# Nanobody recognition of a Streptomyces condensation domain

The target was a condensation domain-containing protein from an unclassified Streptomyces, and the sequence used may represent just one domain of it.

Target sequence: MVWQVDVDEDLDVDAFRDAWSQVMRRHPILRTSFWGTESNDGYQLVWDDARVPLEVEDWRSRTPEAQQERLQEYLQQDRSKGFDPQDMPQWRLLLVRTADDRHQIVWSAHHAVLDGWSLSLILNDVV

The binder was a nanobody (VHH) of 122 residues.

Starting sequence: QVQLVESGGGSAQPGGSLRLSCAVSGSDFLDGKYGWFRQAPGKQRELVARINVLLGTKNYADSVKGRFTISRDNGWNTVYLQSNSLKPEDSAVYYCNVAAADPSTGERYNYWGQGTQVTVSS

Predicted complex (target, then binder):
Amino acid sequence: MVWQVDVDEDLDVDAFRDAWSQVMRRHPILRTSFWGTESNDGYQLVWDDARVPLEVEDWRSRTPEAQQERLQEYLQQDRSKGFDPQDMPQWRLLLVRTADDRHQIVWSAHHAVLDGWSLSLILNDVV
Amino acid sequence: QVQLVESGGGSAQPGGSLRLSCAVSGSDFLDGKYGWFRQAPGKQRELVARINVLLGTKNYADSVKGRFTISRDNGWNTVYLQSNSLKPEDSAVYYCNVAAADPSTGERYNYWGQGTQVTVSS
């Protein structure tokens, strides 16, 4: 799921990461892994200490066409990587600066996260 | 329950500055948008500035862009409006607002403060 975000000022990456850290603290589903799925007696493990899975890139030196190619490459790699259900977290973020006043956000999540937590309720009111 | 308390209002001369503060208390922080609205006598309440807590993105009314800055503290307990280059037409009651949703339940929230008066005189 990809959003483009226009800002009047440079987006503050540290404030963005801190905001997501607080969201992770408030919502245990974002700190959950899934264990024992091979035995059909699986369970969820909620982690108390978790880092925001944020990758930050700057594509301003790329042409718009090269930016689109890099995005498609990222999406293919992200889909192929998937999520190991025993790993935590079951979601990840890419934050990309595409122009001096423009960013893109790519949010990827396992469907179990999406069933219990709706990012779109928050982001649709912004975009 | 969430409570919003504004402070920092008062009188200013044209060209002056005021810093408005909105202290947020109650339950856990809500995921959503925190903002400043204002209402002058005989006019409708209007948006001045808004910040999305999750993204950190900011939006401003055209009438204040370049003069006003919305910000928040690192603890997310306080939202500020730095109001520079004040004009008489900025005179109004300023209200803090949070419009939020619970991403787990879909429940929506909309809370308002009591307001703080800003008066810009000649």
């Amino acid at each position: 799921m990809v959003w483009q975000v226009d800002v009047d000022e440079d987006l503050d990456v540290d404030a963005f990461r801190d905001a997501w850290s607080q969201v992770m603290r408030r919502h245990p589903i974002l700190r959950t892994s899934f264990w024992g799925t091979e035995s059909n007696d699986g369970y969820q493990l909620v982690w108390d200490d978790a880092r925001v899975p944020l990758e930050v890139e700057d594509w301003r030196s790329r042409t718009p066409e090269a930016q689109q190619e890099r995005l498609q490459e990222y999406l293919q790699q992200d889909r192929s990587k998937g999520f190991d259900p025993q790993d935590m977290p079951q979601w990840r973020l890419l934050l990309v600066r595409t122009a001096d006043d423009r960013h893109q956000i790519v949010w990827s999540a396992h469907h179990a996260v999406l069933d219990g937590w709706s990012l779109s309720l928050i982001l649709n009111d912004v975009v | 329950q969430v409570q919003l308390v504004e402070s920092g209002g008062g009188s200013a001369q044209p060209g002056g500055s005021l810093r408005l503060s909105c202290a947020v208390s109650g339950s856990d922080f809500l995921d959503g948008k925190y903002g400043w609205f204002r209402q002058a006598p005989g006019k409708q309440r209007e948006l001045v500035a808004r910040i999305n807590v999750l993204l950190g993105t900011k939006n401003y009314a055209d009438s204040v862009k370049g003069r006003f800055t919305i910000s928040r503290d690192n603890g997310w307990n306080t939202v500020y409006l730095q109001s520079n280059s004040l004009k008489p037409e900025d005179s109004a009651v300023y209200y803090c607002n949070v419009a939020a949703a619970d991403p787990s339940t879909g429940e929506r929230y909309n809370y308002w403060g009591q307001g703080t008066q800003v008066t810009v005189s000649s």

Residues are numbered sequentially along each chain, not by an antibody convention. The site combined two largely helical stretches of the target, A15 to R26 and G116 to V127, with neighboring strand and loop residues.

All structures were predicted, and every outcome was computed from them, not measured. Each candidate was compared with the baseline, the best design up to that point.

## K58Q

This candidate ranked level with the starting design and was not kept. The nanobody's K58, in CDR2, only grazed target E9, and glutamine made no lasting contact, suggesting that the charge contributed little.

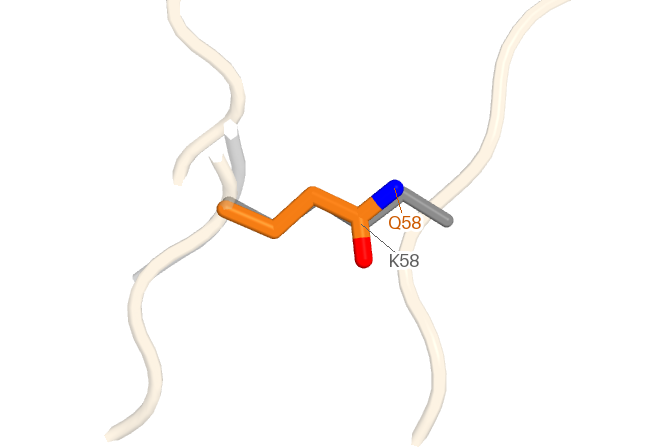
K58Q, with the old binder overlaid on the new pose and no target residue near enough to draw; close-ups show old side chains in gray, new ones in orange and target residues in blue. Dashes in these pictures mark polar contacts in a single prediction; some don't hold up in repeat predictions, and the text doesn't count them.

## L55D/G106S

The pair ranked lower. L55 in CDR2 had rested against target F16 and L123, while G106 in CDR3 only brushed target L121. The candidate could not be placed reliably. A carboxylate would be costly to bury among nonpolar groups, although the serine may also have contributed.

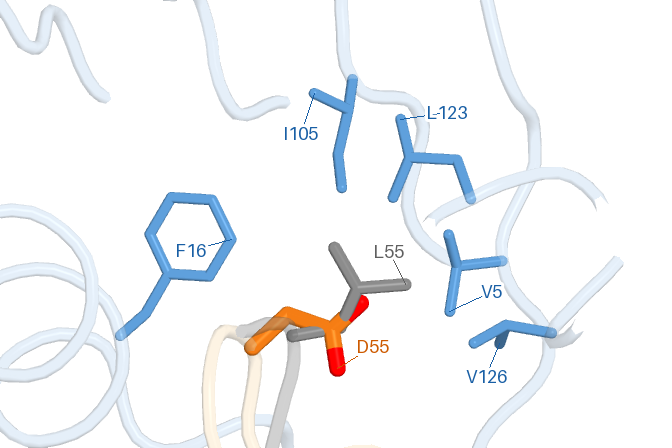
L55D near target F16, L123 and V126, with the variant overlaid on the earlier pose.

## S104V

S104V left the ranking essentially unchanged, and the baseline stayed. Serine and valine at this CDR3 position both skimmed target G116 and W117, so the extra nonpolar surface apparently found little to cover.

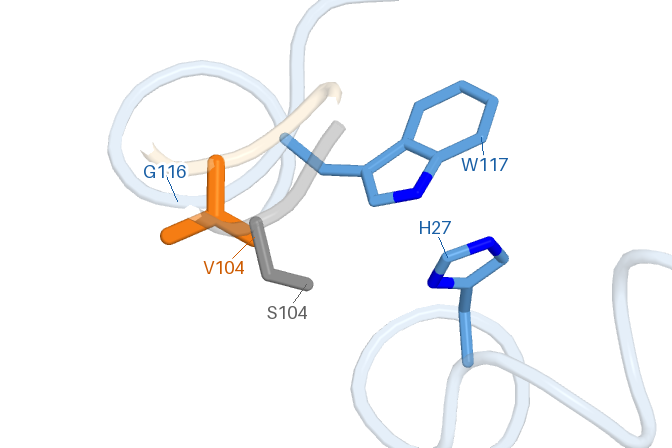
S104V beside target H27, G116 and W117.

## A101M

Methionine came out behind in the prediction. A101 in CDR3 had packed against target L121, and the substitution left no dependable pose. The longer side chain may have lacked room.

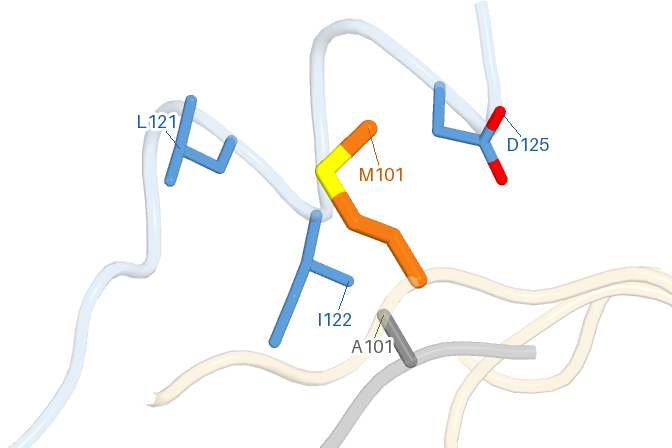
A101M with target L121, I122 and D125.

## K33Q

K33Q was predicted to destabilize the complex. The CDR1 lysine had lain against target D125 and hydrogen-bonded to its backbone. The placement with glutamine was uncertain, but its shorter reach and missing charge plausibly suited this acidic spot less well.

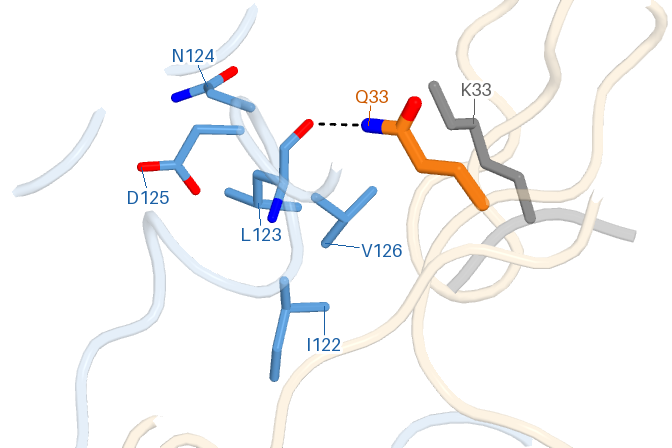
K33Q near target N124, D125 and V126.

## T57V/P103S

Together these substitutions ranked lower. T57 in CDR2 had scarcely reached target V7, whereas P103 in CDR3 nestled among target H27, W117, S118 and I122 and shared a backbone hydrogen bond with S118. No trustworthy pose emerged. Losing proline's packing and rigidity seemed the likelier cause, though neither substitution was tested alone.

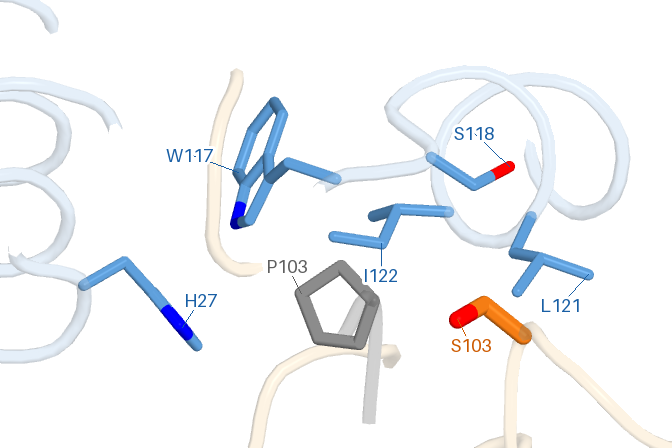
P103S among target H27, W117, S118 and I122, with the variant overlaid on the earlier pose.

## L55N

Asparagine fell behind the baseline in the prediction. It replaced the leucine that met target F16 and L123, and left the docking unresolved. Because asparagine is neutral and close to leucine in size, lost nonpolar packing offered a better explanation than charge.

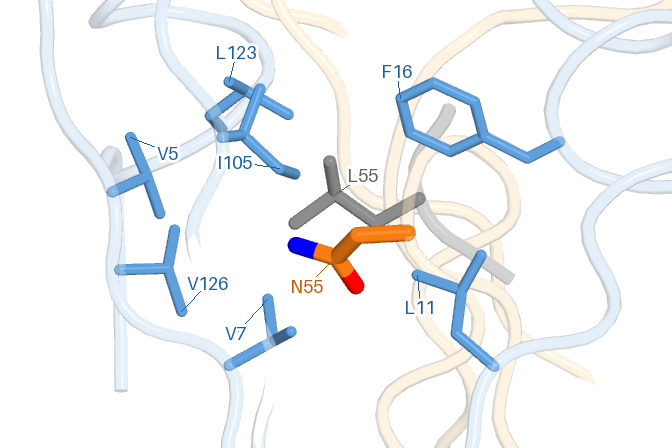
L55N near target V7, F16 and L123.

## L55W

Tryptophan also ranked lower, again without a reliable pose. Its broad ring system may have been too bulky for the space by target F16 and L123. Taken together, the position 55 candidates suggested a need for both nonpolar character and moderate size.

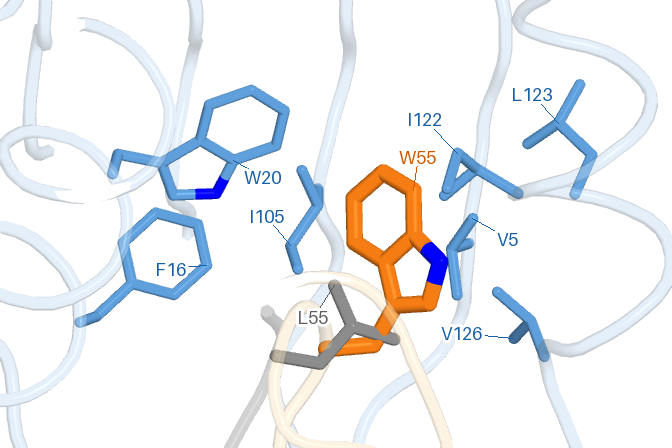
L55W near target F16, W20 and L123.

## L54V/T57Q

This combination was predicted to destabilize the complex. In CDR2, L54 had packed against target W20, V23, I122 and L123, while T57 was peripheral. The new arrangement was uncertain. Valine may have filled the hydrophobic patch less well, but its effect could not be separated from glutamine's.

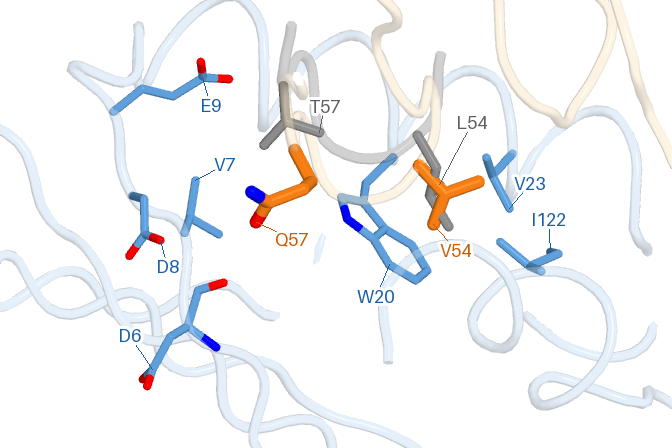
L54V/T57Q with target V7, E9, W20, V23 and I122.

## G56A/D102N

The candidate ranked higher and became the baseline. G56 in CDR2 had made no persistent contact, whereas alanine settled against target A15. In CDR3, residue 102 just grazed target L121 before and after. Elsewhere, the nanobody's K33 stopped packing on target D125. The added methyl offered a plausible explanation, but removing the CDR3 charge could also have helped.

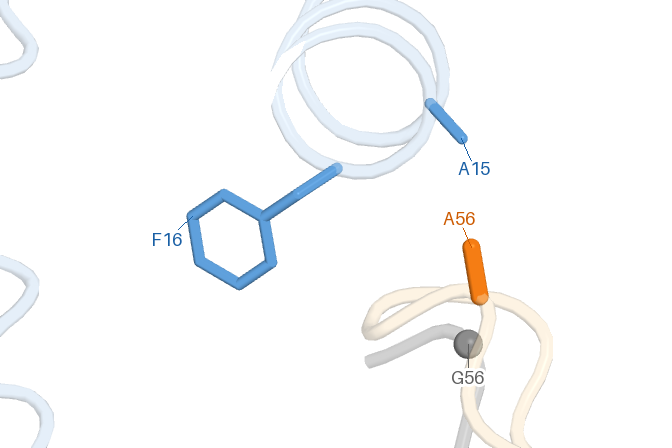
G56A beside target A15 and F16.

## D31I

Isoleucine came out ahead in the prediction and was carried forward. D31 in CDR1 had formed a salt bridge with target R26, hydrogen-bonded to H27 and packed on I122. I31 instead packed against V23, H27 and I122.

The nanobody's D28 took over the bridge to R26, and its F29 gained packing on target Q22 and V23, although T57 lost contact with target L11. The partly nonpolar surroundings apparently suited isoleucine, while a neighbor could supply the charge pairing.

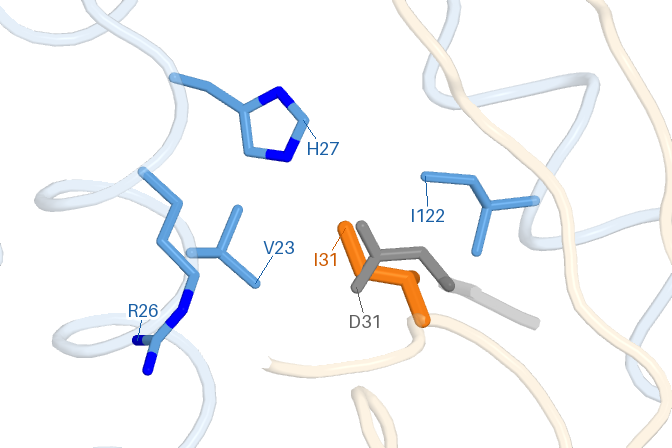
D31I among target V23, R26, H27 and I122.

## L54F/R108K

These substitutions ranked lower. Phenylalanine still packed on target W20, but exchanged V23 and I122 for W117, L119 and L123 and lost the backbone hydrogen bond to W20. In CDR3, lysine failed to keep arginine's salt bridge with target D125. Elsewhere, framework R72 gained a bridge to target D18, and A101 lost its packing on target L121. The larger ring may have shifted the interface, but either substitution could have been responsible.

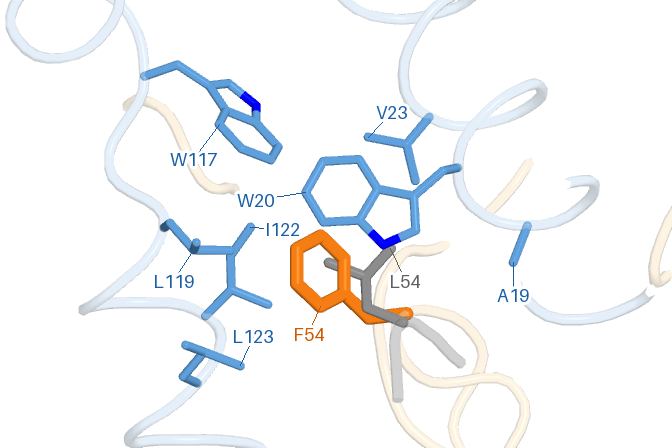
L54F among target W20, V23, W117, L119 and L123.

## I31N/K33M

This candidate came out far behind in the prediction and yielded no credible pose. Asparagine replaced the CDR1 isoleucine that covered target V23, H27 and I122. Methionine removed the amine through which K33 could hydrogen-bond to the backbone of target D125 and V126. Both losses fitted the earlier results at these positions, but their shares were unknown.

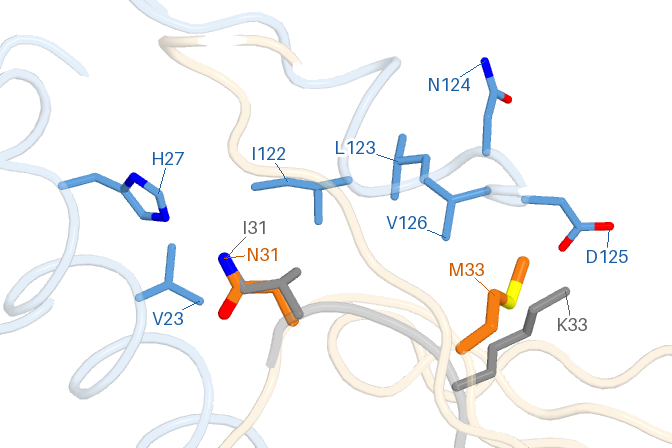
I31N/K33M with target V23, H27, I122, D125 and V126.

## F29L

F29L was predicted to stabilize the complex and joined the baseline. The smaller CDR1 side chain kept its packing on target V23 and R26 but gave up Q22.

Elsewhere, the nanobody's N52 hydrogen-bonded to the backbone of target V126, and framework R72 and G75 gained a salt bridge to D18 and a backbone hydrogen bond to R26, respectively. Its D28, A56 and A101 lost their respective contacts with target R26, F16 and L121. The benefit probably came from a reseating of the nanobody more than from leucine's own contacts.

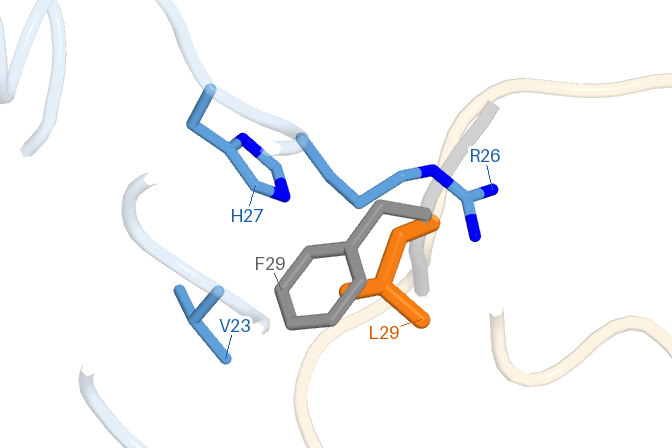
F29L beside target V23, R26 and H27, with the old binder overlaid on the new pose.

## R108K

On its own, R108K ranked about the same and was not adopted. Lysine preserved both the packing and the salt bridge with target D125, while the nanobody's L55 gained contact with target W3. This made L54F the likelier liability in the earlier pair, although the baseline had since changed.

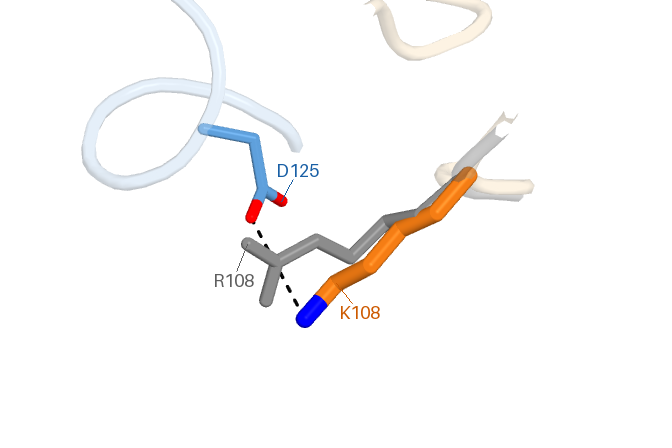
R108K beside target D125.

## S27L

Leucine ranked lower and was set aside. Neither side chain at this CDR1 position made steady contact with the target, so direct contacts did not explain the result. The nanobody's L29, G75 and A101 lost their respective contacts with target V23, R26 and D125, possibly through a change in loop shape.

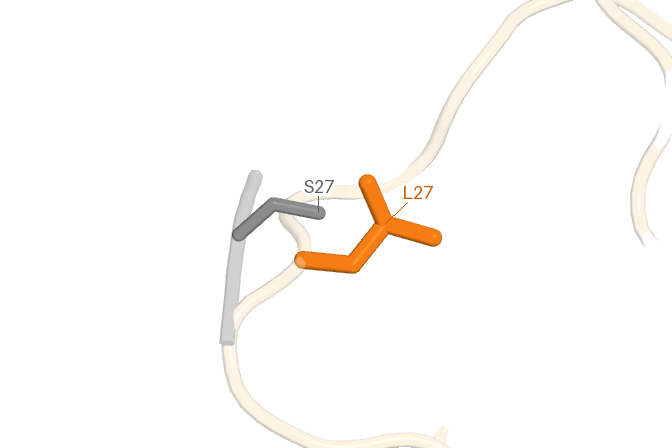
S27L, with the old binder overlaid on the new pose and no target residue near enough to draw.

## The resulting design and its interface

The best design carried F29L/D31I/G56A/D102N. It ranked far higher than the starting nanobody, with a moderately confident predicted interface.

Final sequence: QVQLVESGGGSAQPGGSLRLSCAVSGSDLLIGKYGWFRQAPGKQRELVARINVLLATKNYADSVKGRFTISRDNGWNTVYLQSNSLKPEDSAVYYCNVAAANPSTGERYNYWGQGTQVTVSS

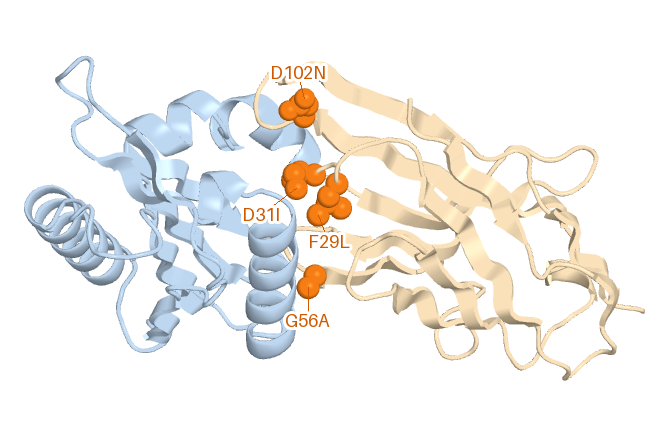
The final complex, with the target in pale blue, the binder in pale orange and the side chains that differ from the start as orange spheres.

The predictions favored medium-sized aliphatic side chains at the center of the interface. The nanobody's L29 and I31 covered target V23 and its neighbors, L54 met W20, V23, W117 and V126, and L55 met V7 and F16. Compact residues suited the surrounding positions, with A56 against target A15, A101 against I122 and D125, and P103 against W117.

Polar contacts completed the fit. The predictions favored lysine at 33, which finally hydrogen-bonded to the backbone of target V127, and accepted arginine or lysine at 108 opposite target D125. Framework R72 paired with target D18.

They disfavored polar or very bulky residues at 55, methionine at 101, glutamine at 33 and leucine at 27. Candidates replacing L54, P103 or I31 also ranked lower, though only in paired substitutions, so those positions are best retained with that uncertainty in mind.